A phenylalanine on a helix of an alphaproteobacterial acyl carrier protein lies amid the surface that this antibody Fv covers, with acidic side chains, a histidine and arginines around it. Every structure here is computed, and each effect on binding comes from a model's assessment of the interface, with nothing measured.

Target: MNDITAEVRDIIVFHLGVPEAKITHDARFKDDLGADSLDLVEIVMTCEERFDLEIPTKAAVTLATVGDVVRYIETRQAEPAAPAKSVAVRRPRLSFG

Starting design: VH: DVQLQESGPSLVKPSQTLSLTCSVTGDSVGSNLWSWIRKFPGNRLEYMGYVRFDGSAYYNPSLKSRISITRDTSKNQYYLDLNSVTTEDTATYYCANSSLQYWGQGTLVTVSA VL: DIVLTQSPATLSVTPGNSVSLSCRASQSVNTILHWYQQKSHESPRLLIKAASTLMSGIPSRFSGSGSGTDFTLSINSVETEDFGMYFCQQYIALPLTFGGGTKLEIK

A model of the two together, with the target as the first chain:
Amino acid sequence: MNDITAEVRDIIVFHLGVPEAKITHDARFKDDLGADSLDLVEIVMTCEERFDLEIPTKAAVTLATVGDVVRYIETRQAEPAAPAKSVAVRRPRLSFG
Amino acid sequence: DVQLQESGPSLVKPSQTLSLTCSVTGDSVGSNLWSWIRKFPGNRLEYMGYVRFDGSAYYNPSLKSRISITRDTSKNQYYLDLNSVTTEDTATYYCANSSLQYWGQGTLVTVSA
Amino acid sequence: DIVLTQSPATLSVTPGNSVSLSCRASQSVNTILHWYQQKSHESPRLLIKAASTLMSGIPSRFSGSGSGTDFTLSINSVETEDFGMYFCQQYIALPLTFGGGTKLEIK
């Protein structure tokens, strides 16, 4: 189990409070882990902070399983790093209803 | 519901290892993630780290060279070891579950010569 | 480390009055912030998760608001059982950190 998978699972267990053993690679956020739409947004925002990356809304809607999140992060971290901290103010990812 | 109970010595001498046990009921130590937190005199709380269901751990970098968190799934317990303690490690130590919703009662450990 | 600064350090209130407790983060934590209550000789009790979500069994006189760096815990019509310590805690970044606390005491 790589560090990314373990960190993603940690994030999920802190947000959802489900037993860690339920957070398997194929586990679906909605159907298997009981996440609602607000939970998913908070998990994504936490992943963005912990891994220092962005997950655009169109990518986020494709992340149905724990493994989808892990693969997305792995792909982004395998790319050459850019010094991307030129944004003086990052727009907050949103409140919603 | 989950219940947690800390146990161990209440007095430890400087330079020794502080060793605590958390006994868990209502959940399996081997199926979840478990935390240690401490509260210093003056009410400052410090998150110390956690052990995952597979036995691997995360440690607060402020403690990394001194801290070990382990578990024994057959006893349904997990443990804190803090090496080379000083009087600045005097605190109330808490075990807690993954979401930090369920906490033990806490145990005061005094480090004194 | 993300520093959480709580103010005031002590808040004296007559039961029946309402209060607001402040928590300020050194960088944005979005809504990823908890509030805890700790009464004398008790362990911390989770009141509010994710800035504004009231935990089951917590009286409706408690509420939370804020996002980003500025957060407020409000207690409408304080009752005698509400006196004690209140802590905020962020969980967006490791290490997890707590605020220094606000003591709510009887005036």
């Amino acid at each position: 189990m790589n560090d990314i998978t373990a960190e993603v699972r940690d994030i999920i267990v802190f947000h959802l409070g489900v037993p860690e053993a339920k957070i398997t690679h194929d586990a679906r956020f909605k159907d298997d882990l009981g996440a609602d739409s607000l939970d998913l947004v908070e998990i994504v925002m936490t992943c963005e902070e912990r891994f220092d990356l962005e997950i655009p809304t169109k990518a986020a809607v494709t992340l149905a399983t724990v493994g989808d999140v892990v693969r997305y992060i792995e792909t982004r971290q395998a790319e050459p790093a850019a010094p991307a901290k030129s944004v003086a103010v990052r727009r907050p990812r949103l409140s919603f209803g | 519901d989950v219940q947690l109970q800390e146990s161990g010595p209440s007095l430890v001498k400087p330079s020794q290892t502080l060793s605590l046990t958390c006994s868990v009921t209502g959940d399996s130590v081997g199926s979840n993630l478990w935390s240690w937190i401490r509260k210093f005199p003056g009410n400052r709380l410090e998150y110390m780290g956690y052990v995952r269901f597979d036995g691997s751990a995360y440690y607060n970098p402020s403690l990394k060279s001194r801290i070990s968190i382990t578990r024994d799934t057959s006893k349904n317990q997990y443990y804190l070891d803090l090496n080379s303690v000083t009087t600045e490690d005097t605190a109330t130590y808490y075990c807690a579950n993954s979401s930090l919703q369920y906490w033990g009662q806490g145990t005061l450990v005094t480090v004194s010569a | 480390d993300i520093v959480l600064t709580q103010s005031p350090a002590t808040l004296s209130v007559t039961p029946g009055n309402s209060v607001s407790l402040s928590c300020r983060a050194s960088q944005s934590v979005n809504t990823i912030l908890h509030w805890y209550q700790q009464k004398s000789h008790e362990s911390p009790r989770l009141l509010i998760k994710a800035a504004s979500t009231l935990m089951s069994g917590i009286p409706s006189r408690f509420s939370g608001s804020g996002s980003g760096t500025d957060f407020t815990l409000s207690i409408n019509s304080v009752e005698t059982e509400d006196f004690g310590m209140y802590f905020c805690q962020q969980y967006i970044a490791l290490p997890l950190t707590f605020g220094g606390g606000t003591k709510l005491e009887i005036k």

Numbering is sequential along each chain. Binder residues are marked heavy or light, and all others belong to the target. The starting design is the first running best.

## Variant 1

Q: Heavy Tyr50 hydrogen-bonds to Asp10 and rests against Phe14, while light Leu94 lies along Arg50. Do heavy tyrosine 50 to tryptophan and light leucine 94 to glycine bring about stronger predicted binding than the running best has?

A: No, predicted binding weakens greatly. The model cannot place the binder reliably. Tryptophan may crowd Asp10, and glycine leaves no side chain to meet Arg50, but either could be responsible.

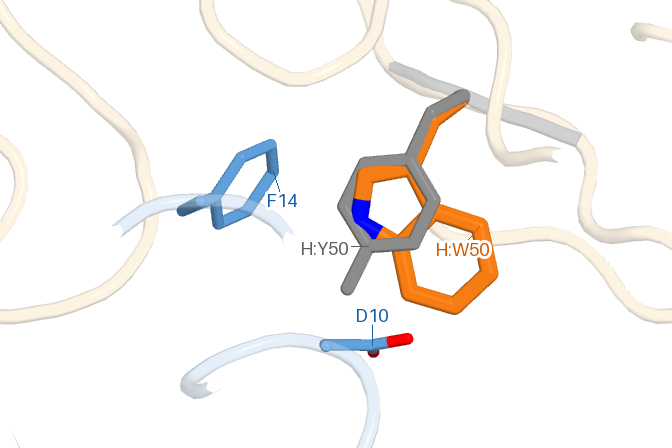
Heavy tyrosine 50 to tryptophan, overlaid on the earlier pose, with the old side chain gray, the new one orange and target Asp10 and Phe14 blue. Only one of the repeated predictions is pictured each time, with dashes for its possible hydrogen bonds; the description keeps to bonds found in a majority of the models.

## Variant 2

Q: Heavy Phe53 contacts Arg9, Glu20 and Ala21, heavy Asp54 grazes Met1 and Arg9, and light Ala93 grazes Glu49 and Arg50. Are heavy phenylalanine 53 to valine, heavy aspartate 54 to threonine and light alanine 93 to asparagine likely to harm binding?

A: Yes, they are predicted to be very harmful. Heavy Val53 keeps only Glu20, heavy Thr54 has no lasting contact, and light Asn93 stays marginal. Heavy Asn32 and heavy Leu33 also lose their hydrogen bonds to Glu20, so a loosened hold there may explain the drop.

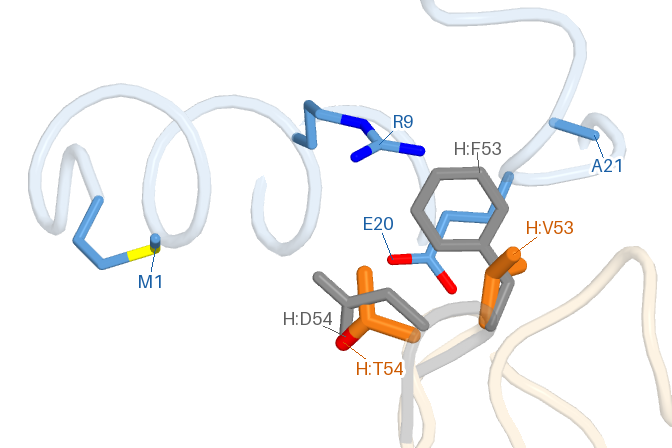
Heavy phenylalanine 53 to valine and heavy aspartate 54 to threonine, with Met1, Arg9, Glu20 and Ala21.

## Variant 3

Q: Heavy Leu33 nestles against Val13, Phe14 and Glu20, and light Asn30 meets Met45. Do heavy leucine 33 to valine and light asparagine 30 to tyrosine render the binder less effective?

A: Yes, far less effective in the prediction, with no dependable binding arrangement. Valine may fall short of the hydrophobic patch, or tyrosine may be too bulky beside Met45.

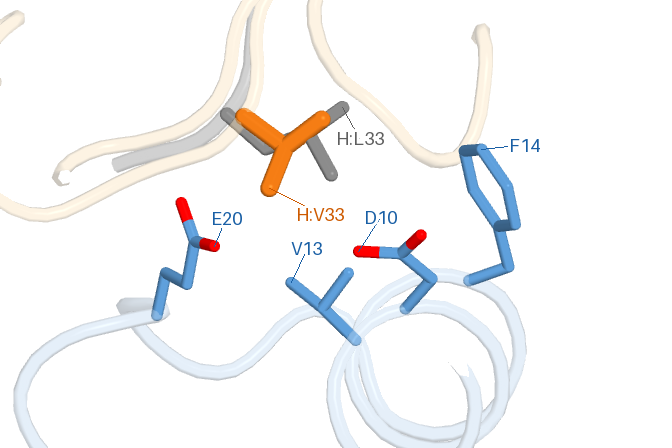
Heavy leucine 33 to valine, overlaid on the earlier pose, with Asp10, Val13, Phe14 and Glu20.

## Variant 4

Q: Heavy Tyr50 engages Asp10 and Phe14, light Lys49 in the framework brushes His15, and light Ile92 lies against Thr46 and Glu49. Would the binder bind better or worse after heavy tyrosine 50 to glutamate, light lysine 49 to valine and light isoleucine 92 to valine?

A: Much worse, the model predicts, and its placement becomes uncertain. Repulsion between heavy Glu50 and Asp10 is plausible, though the other edits may contribute.

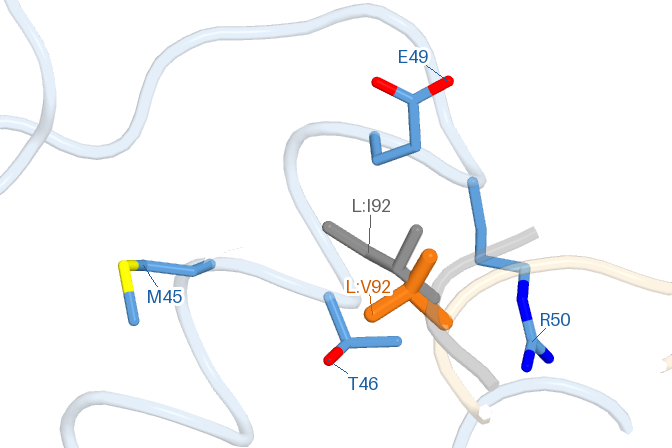
Light isoleucine 92 to valine, overlaid on the earlier pose, with Met45, Thr46, Glu49 and Arg50.

## Variant 5

Q: Besides touching Thr46 and Glu49, light Ile92 hydrogen-bonds to Arg50 through its backbone. Does light isoleucine 92 to glutamate alone strengthen predicted binding?

A: No, predicted binding weakens sharply, and no convincing complex emerges. Trading a hydrophobic side chain for a negative charge beside Glu49 probably costs more than nearby Arg50 can repay.

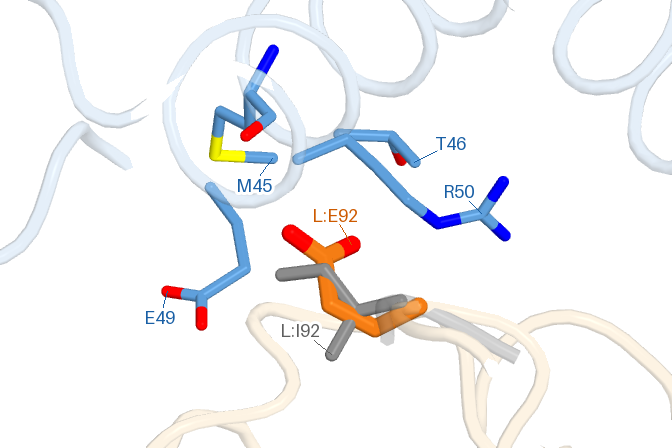
Light isoleucine 92 to glutamate, overlaid on the earlier pose, with Met45, Thr46, Glu49 and Arg50.

## Variant 6

Q: Heavy Phe53 spans Arg9, Glu20 and Ala21, light Ile32 touches His15 and Glu42, and light Leu94 meets Arg50. Are heavy phenylalanine 53 to tyrosine, light isoleucine 32 to aspartate and light leucine 94 to tryptophan likely to be harmful?

A: Yes, severe harm is predicted, and the binder's position is unresolved. Aspartate could repel Glu42, and either larger ring could crowd the interface.

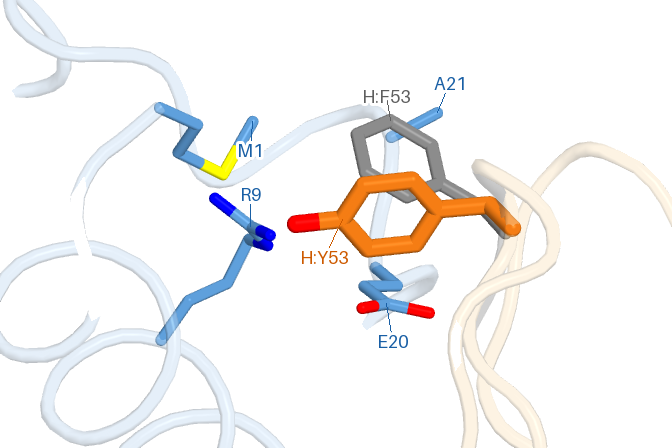
Heavy phenylalanine 53 to tyrosine, overlaid on the earlier pose, with Met1, Arg9, Glu20 and Ala21.

## Variant 7

Q: Heavy Leu33 sits against Val13 and Phe14, light Asn30 against Met45, and light Ala93 just within reach of Glu49 and Arg50. Do heavy leucine 33 to tyrosine, light asparagine 30 to phenylalanine and light alanine 93 to tyrosine make the binder less effective?

A: Yes, it is expected to be much less effective. The model finds no trustworthy fit, perhaps because the added rings need more room than the interface offers.

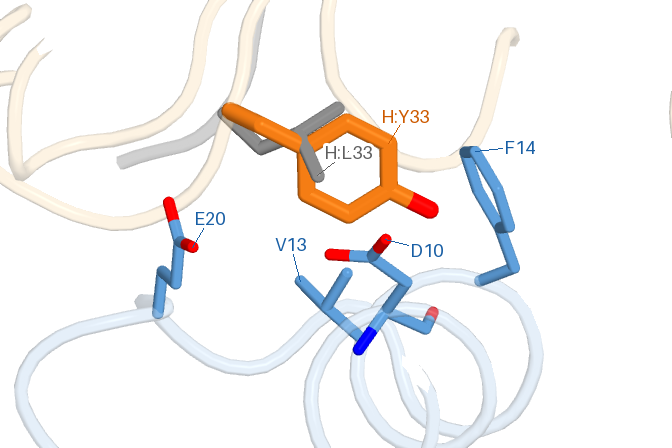
Heavy leucine 33 to tyrosine, overlaid on the earlier pose, with Asp10, Val13, Phe14 and Glu20.

## Variant 8

Q: Heavy Ser31 makes backbone hydrogen bonds with Glu20 and Ala21, and light Ile92 contacts Thr46, Glu49 and Arg50. Would binding be better or worse after heavy serine 31 to asparagine and light isoleucine 92 to leucine?

A: Better, by prediction, and this becomes the running best. Heavy Asn31 keeps the backbone bonds and also leans on Ala21, while heavy Leu33 eases away from Glu20. Light Leu92 keeps the same partners, though its different branching may fit them better. This variant cannot apportion the credit.

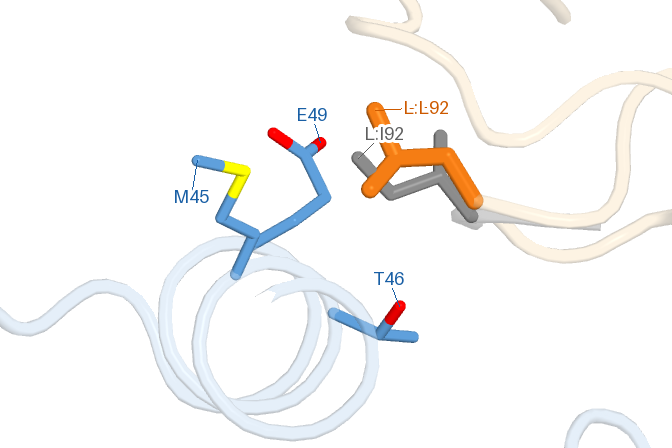
Light isoleucine 92 to leucine, with Met45, Thr46 and Glu49.

## Variant 9

Q: Light Thr53 has no persistent contact with the target. Does light threonine 53 to valine bring about stronger predicted binding?

A: No, predicted binding weakens. Valine makes no lasting contact either, and heavy Asn32 loses touch with Pro19. The contacts offer no clear explanation.

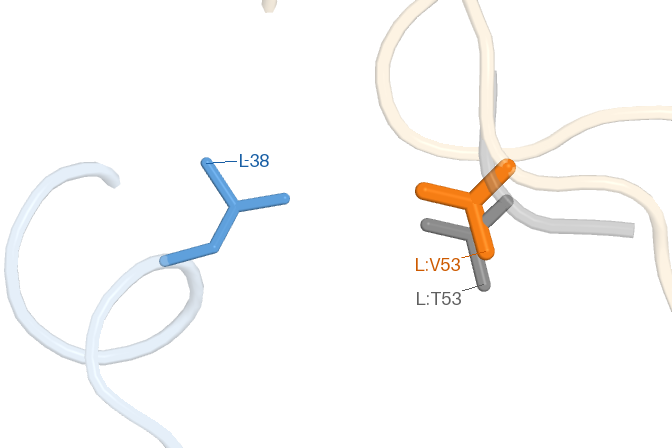
Light threonine 53 to valine, with Leu38.

## Variant 10

Q: Heavy Phe53 reaches Arg9, Glu20 and Ala21, and light Leu92 adjoins Thr46 and Glu49. Are heavy phenylalanine 53 to isoleucine and light leucine 92 to isoleucine likely to hurt binding?

A: Yes, they are predicted to be harmful. Heavy Ile53 no longer reaches Arg9. Light Ile92 keeps the same partners, and light Gln27 gains a hydrogen bond to Glu49. The cost could lie at either position, including in undoing the earlier leucine edit.

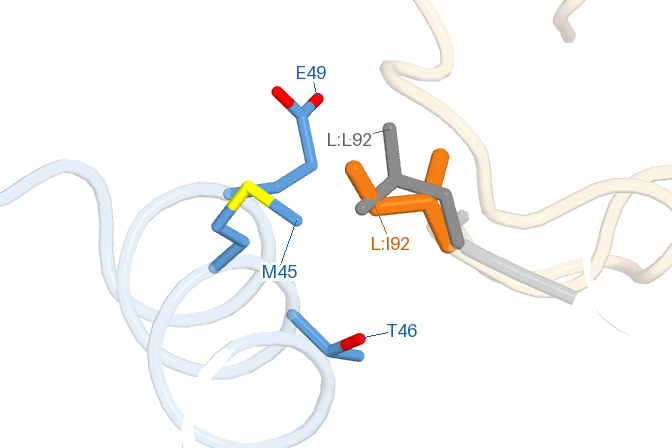
Light leucine 92 to isoleucine, with Met45, Thr46 and Glu49.

## Variant 11

Q: Heavy Asn32 touches Pro19 and hydrogen-bonds to the Glu20 backbone, heavy Tyr50 bonds to Asp10, and light Leu94 flanks Arg50. Do heavy asparagine 32 to arginine, heavy tyrosine 50 to phenylalanine and light leucine 94 to serine render the binder less effective?

A: Yes, far less effective as modelled, with no reliable docking. Arginine may not fit against the target loop, phenylalanine lacks the hydroxyl for Asp10, and serine offers Arg50 little surface. Any of these could matter.

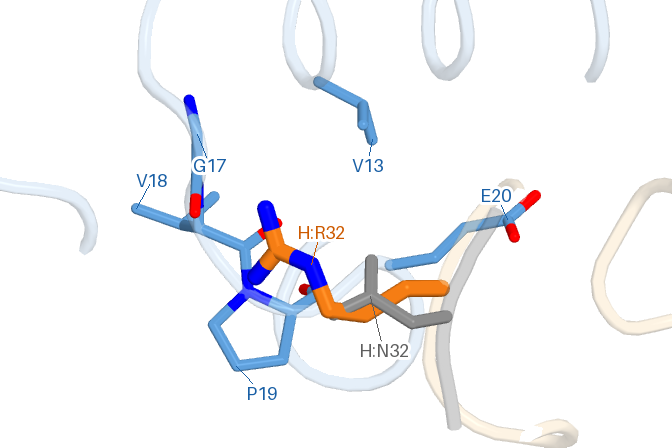
Heavy asparagine 32 to arginine, overlaid on the earlier pose, with Val13, Gly17, Val18, Pro19 and Glu20.

## Variant 12

Q: Heavy Phe53 covers Arg9, Glu20 and Ala21, and light Leu92 meets Thr46 and Glu49. Would the binder fare better or worse after heavy phenylalanine 53 to glycine and light leucine 92 to isoleucine?

A: Worse, according to the model. Heavy Gly53 retains only its backbone bond to Glu20, heavy Asn31 loses Ala21, and heavy Asn32 loses Pro19. Light Ile92 keeps its partners, and light Gln27 again bonds to Glu49. A slacker grip on the target loop may contribute, but the isoleucine shared with variant 10 is also suspect.

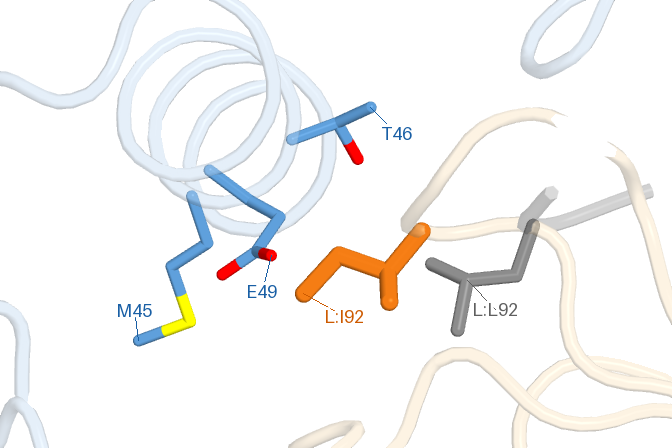
Light leucine 92 to isoleucine, with Met45, Thr46 and Glu49.

## Variant 13

Q: Heavy Ser99, in the third heavy loop, only skims Phe14 and Gly17. Does heavy serine 99 to asparagine bring about stronger predicted binding?

A: Yes, stronger binding is predicted, and the edit joins the running best. Heavy Asn99 settles against both residues, and light Tyr91 now contacts Phe14 too. The longer side chain probably fills a gap at the end of the helix.

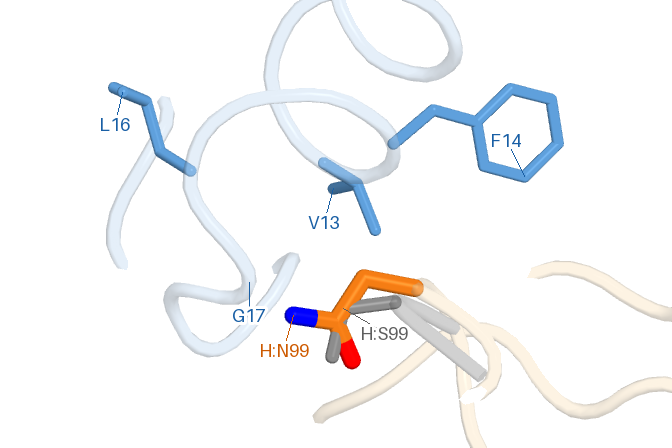
Heavy serine 99 to asparagine, with Val13, Phe14, Leu16 and Gly17.

## Variant 14

Q: Heavy Tyr50 hydrogen-bonds to Asp10 and lies against it and Phe14. Is heavy tyrosine 50 to histidine likely to be harmful?

A: No, it is predicted to be neutral, and the running best stands. Histidine preserves all those contacts, presumably because it too combines a flat ring with a hydrogen-bond donor.

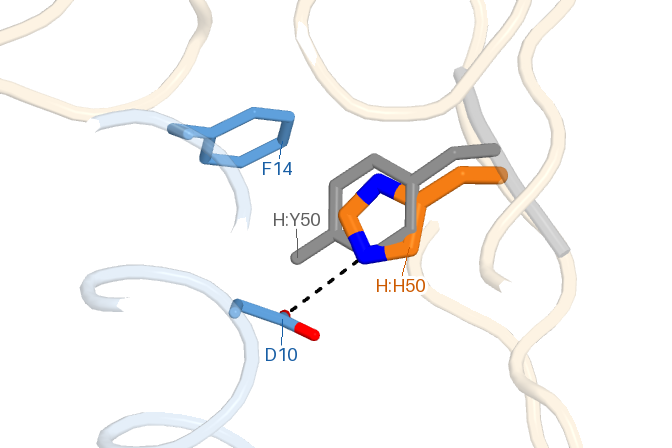
Heavy tyrosine 50 to histidine, with Asp10 and Phe14.

## Variant 15

Q: Heavy Tyr50 meets Asp10 and Phe14, heavy Phe53 meets Arg9, Glu20 and Ala21, and light Leu94 meets Arg50. Do heavy tyrosine 50 to histidine, heavy phenylalanine 53 to serine and light leucine 94 to isoleucine make the binder less effective?

A: No, it is predicted to be more effective, and all three edits enter the running best. Heavy His50 and light Ile94 keep their predecessors' partners. Heavy Ser53 gives up the ring's contacts but adds a side-chain hydrogen bond to Glu20 alongside the backbone one. Since histidine alone is neutral, the gain plausibly comes from that bond, the fit of isoleucine, or the combination.

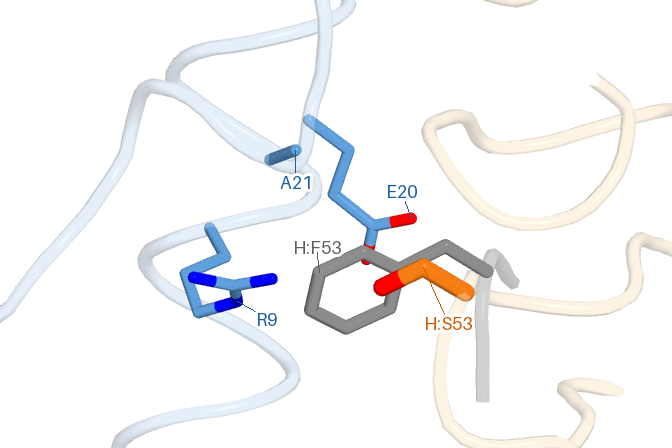
Heavy phenylalanine 53 to serine, with Arg9, Glu20 and Ala21.

## Variant 16

Q: Light Tyr91 lies against Phe14 and His15, with a backbone bond to Arg50, which light Ile94 also touches. Would binding be better or worse after light tyrosine 91 to arginine and light isoleucine 94 to valine?

A: Worse, the prediction suggests. Light Arg91 keeps the Arg50 bond but trades ring packing for a hydrogen bond to the Phe14 backbone, and light Ile32 loses His15. Light Val94 still touches Arg50. New contacts from heavy Leu100 to Phe14 and light Lys49 to His15 apparently cannot offset the lost ring or the smaller valine.

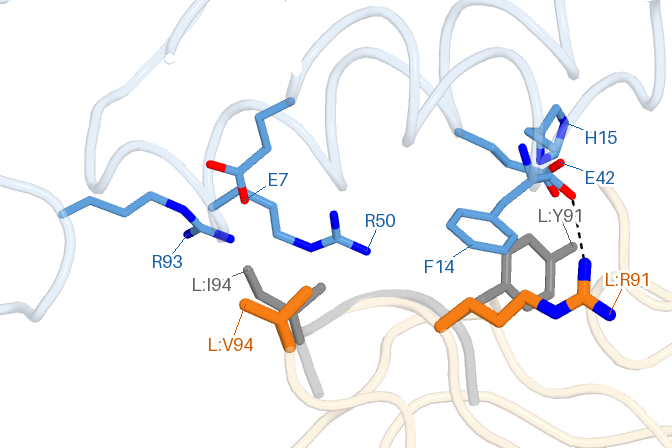
Light tyrosine 91 to arginine and light isoleucine 94 to valine, with Glu7, Phe14, His15, Glu42, Arg50 and Arg93.

## Variant 17

Q: Heavy Asn31 leans on Ala21 and makes backbone bonds with it and Glu20. Does heavy asparagine 31 to serine strengthen predicted binding?

A: No, predicted binding roughly matches the running best, which keeps asparagine. The extra Ala21 contact goes, the backbone bonds persist, and light Gln27 bonds to Glu49. The backbone seems to do the work here, which points to light Leu92 as the likelier source of the gain in variant 8.

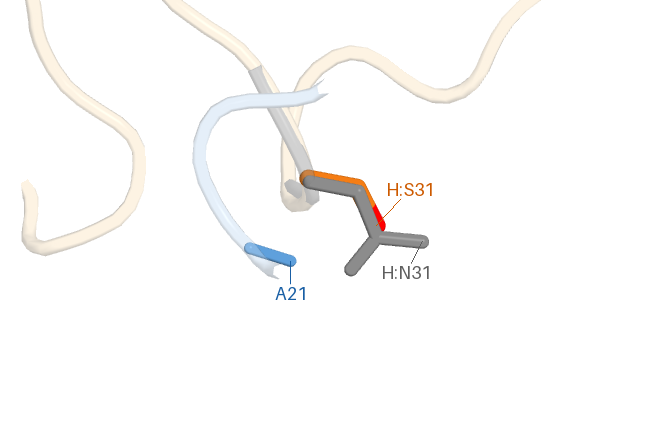
Heavy asparagine 31 to serine, with Ala21.

## Variant 18

Q: Heavy Leu33 contacts Asp10, Val13 and Phe14 and makes a backbone bond to Glu20. Light Leu92 adjoins Thr46 and Glu49, and light Ile94 adjoins Arg50. Are heavy leucine 33 to isoleucine, light leucine 92 to threonine and light isoleucine 94 to leucine likely to be harmful?

A: Yes, great harm is predicted. Heavy Ile33 touches Glu20 but loses the bond to it and the Phe14 contact. Light Thr92 loses Thr46, while light Leu94 keeps Arg50. Heavy His50 loosens against Asp10, heavy Arg52 leaves Ala6, and light Thr31 drops a hydrogen bond to Glu42. Gains elsewhere, including a salt bridge from light Lys49 to Asp39, do not compensate, perhaps because side chains branched close to the backbone fit poorly at heavy 33 and light 92.

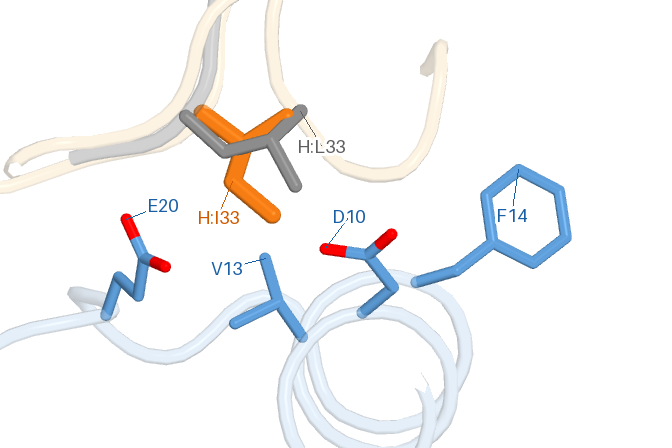
Heavy leucine 33 to isoleucine, with Asp10, Val13, Phe14 and Glu20.

## The overall best

Variant 15 is the overall best, with a confidently modelled interface and far better predicted binding than the start. It carries heavy Asn31, heavy His50, heavy Ser53, heavy Asn99, light Leu92 and light Ile94.

Final design: VH: DVQLQESGPSLVKPSQTLSLTCSVTGDSVGNNLWSWIRKFPGNRLEYMGHVRSDGSAYYNPSLKSRISITRDTSKNQYYLDLNSVTTEDTATYYCANSNLQYWGQGTLVTVSA VL: DIVLTQSPATLSVTPGNSVSLSCRASQSVNTILHWYQQKSHESPRLLIKAASTLMSGIPSRFSGSGSGTDFTLSINSVETEDFGMYFCQQYLAIPLTFGGGTKLEIK

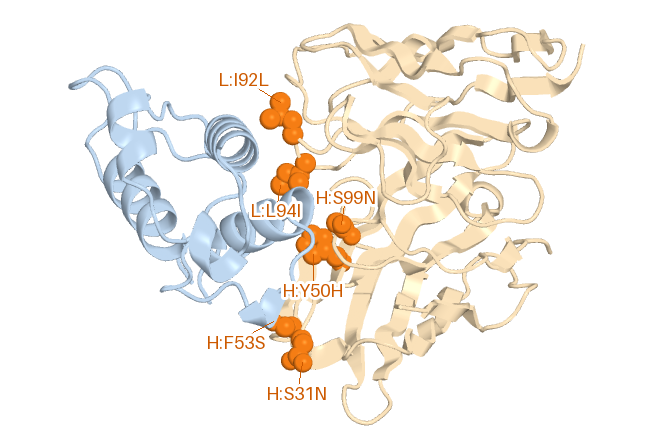
The final complex, with the target pale blue, the binder pale orange and side chains that differ from the start as orange spheres.

## What this target wants

The predictions favor enclosing Phe14 with hydrophobic and ring side chains: heavy Leu33, light Tyr91, light Leu96, and histidine or tyrosine at heavy 50. That last position also hydrogen-bonds to Asp10, which forms a salt bridge with heavy Arg52. Nearby, asparagine does better than serine at heavy 99, against Gly17.

Around Glu20, the favored design relies on hydrogen bonds from heavy 31 to 33, largely through backbone atoms, and from a small polar serine at heavy 53. Heavy 31 accepts serine or asparagine. Along the helix bearing Thr46, Glu49 and Arg50, the predictions favor medium aliphatic side chains, with leucine at light 92 and isoleucine at light 94.

They argue against glutamate at light 92 and valine at light 53, each unfavorable alone. More tentatively, because these edits come only in combinations, they discourage replacing heavy Leu33, placing acids beside Asp10 or Glu42, adding bulky rings, and shrinking light 94.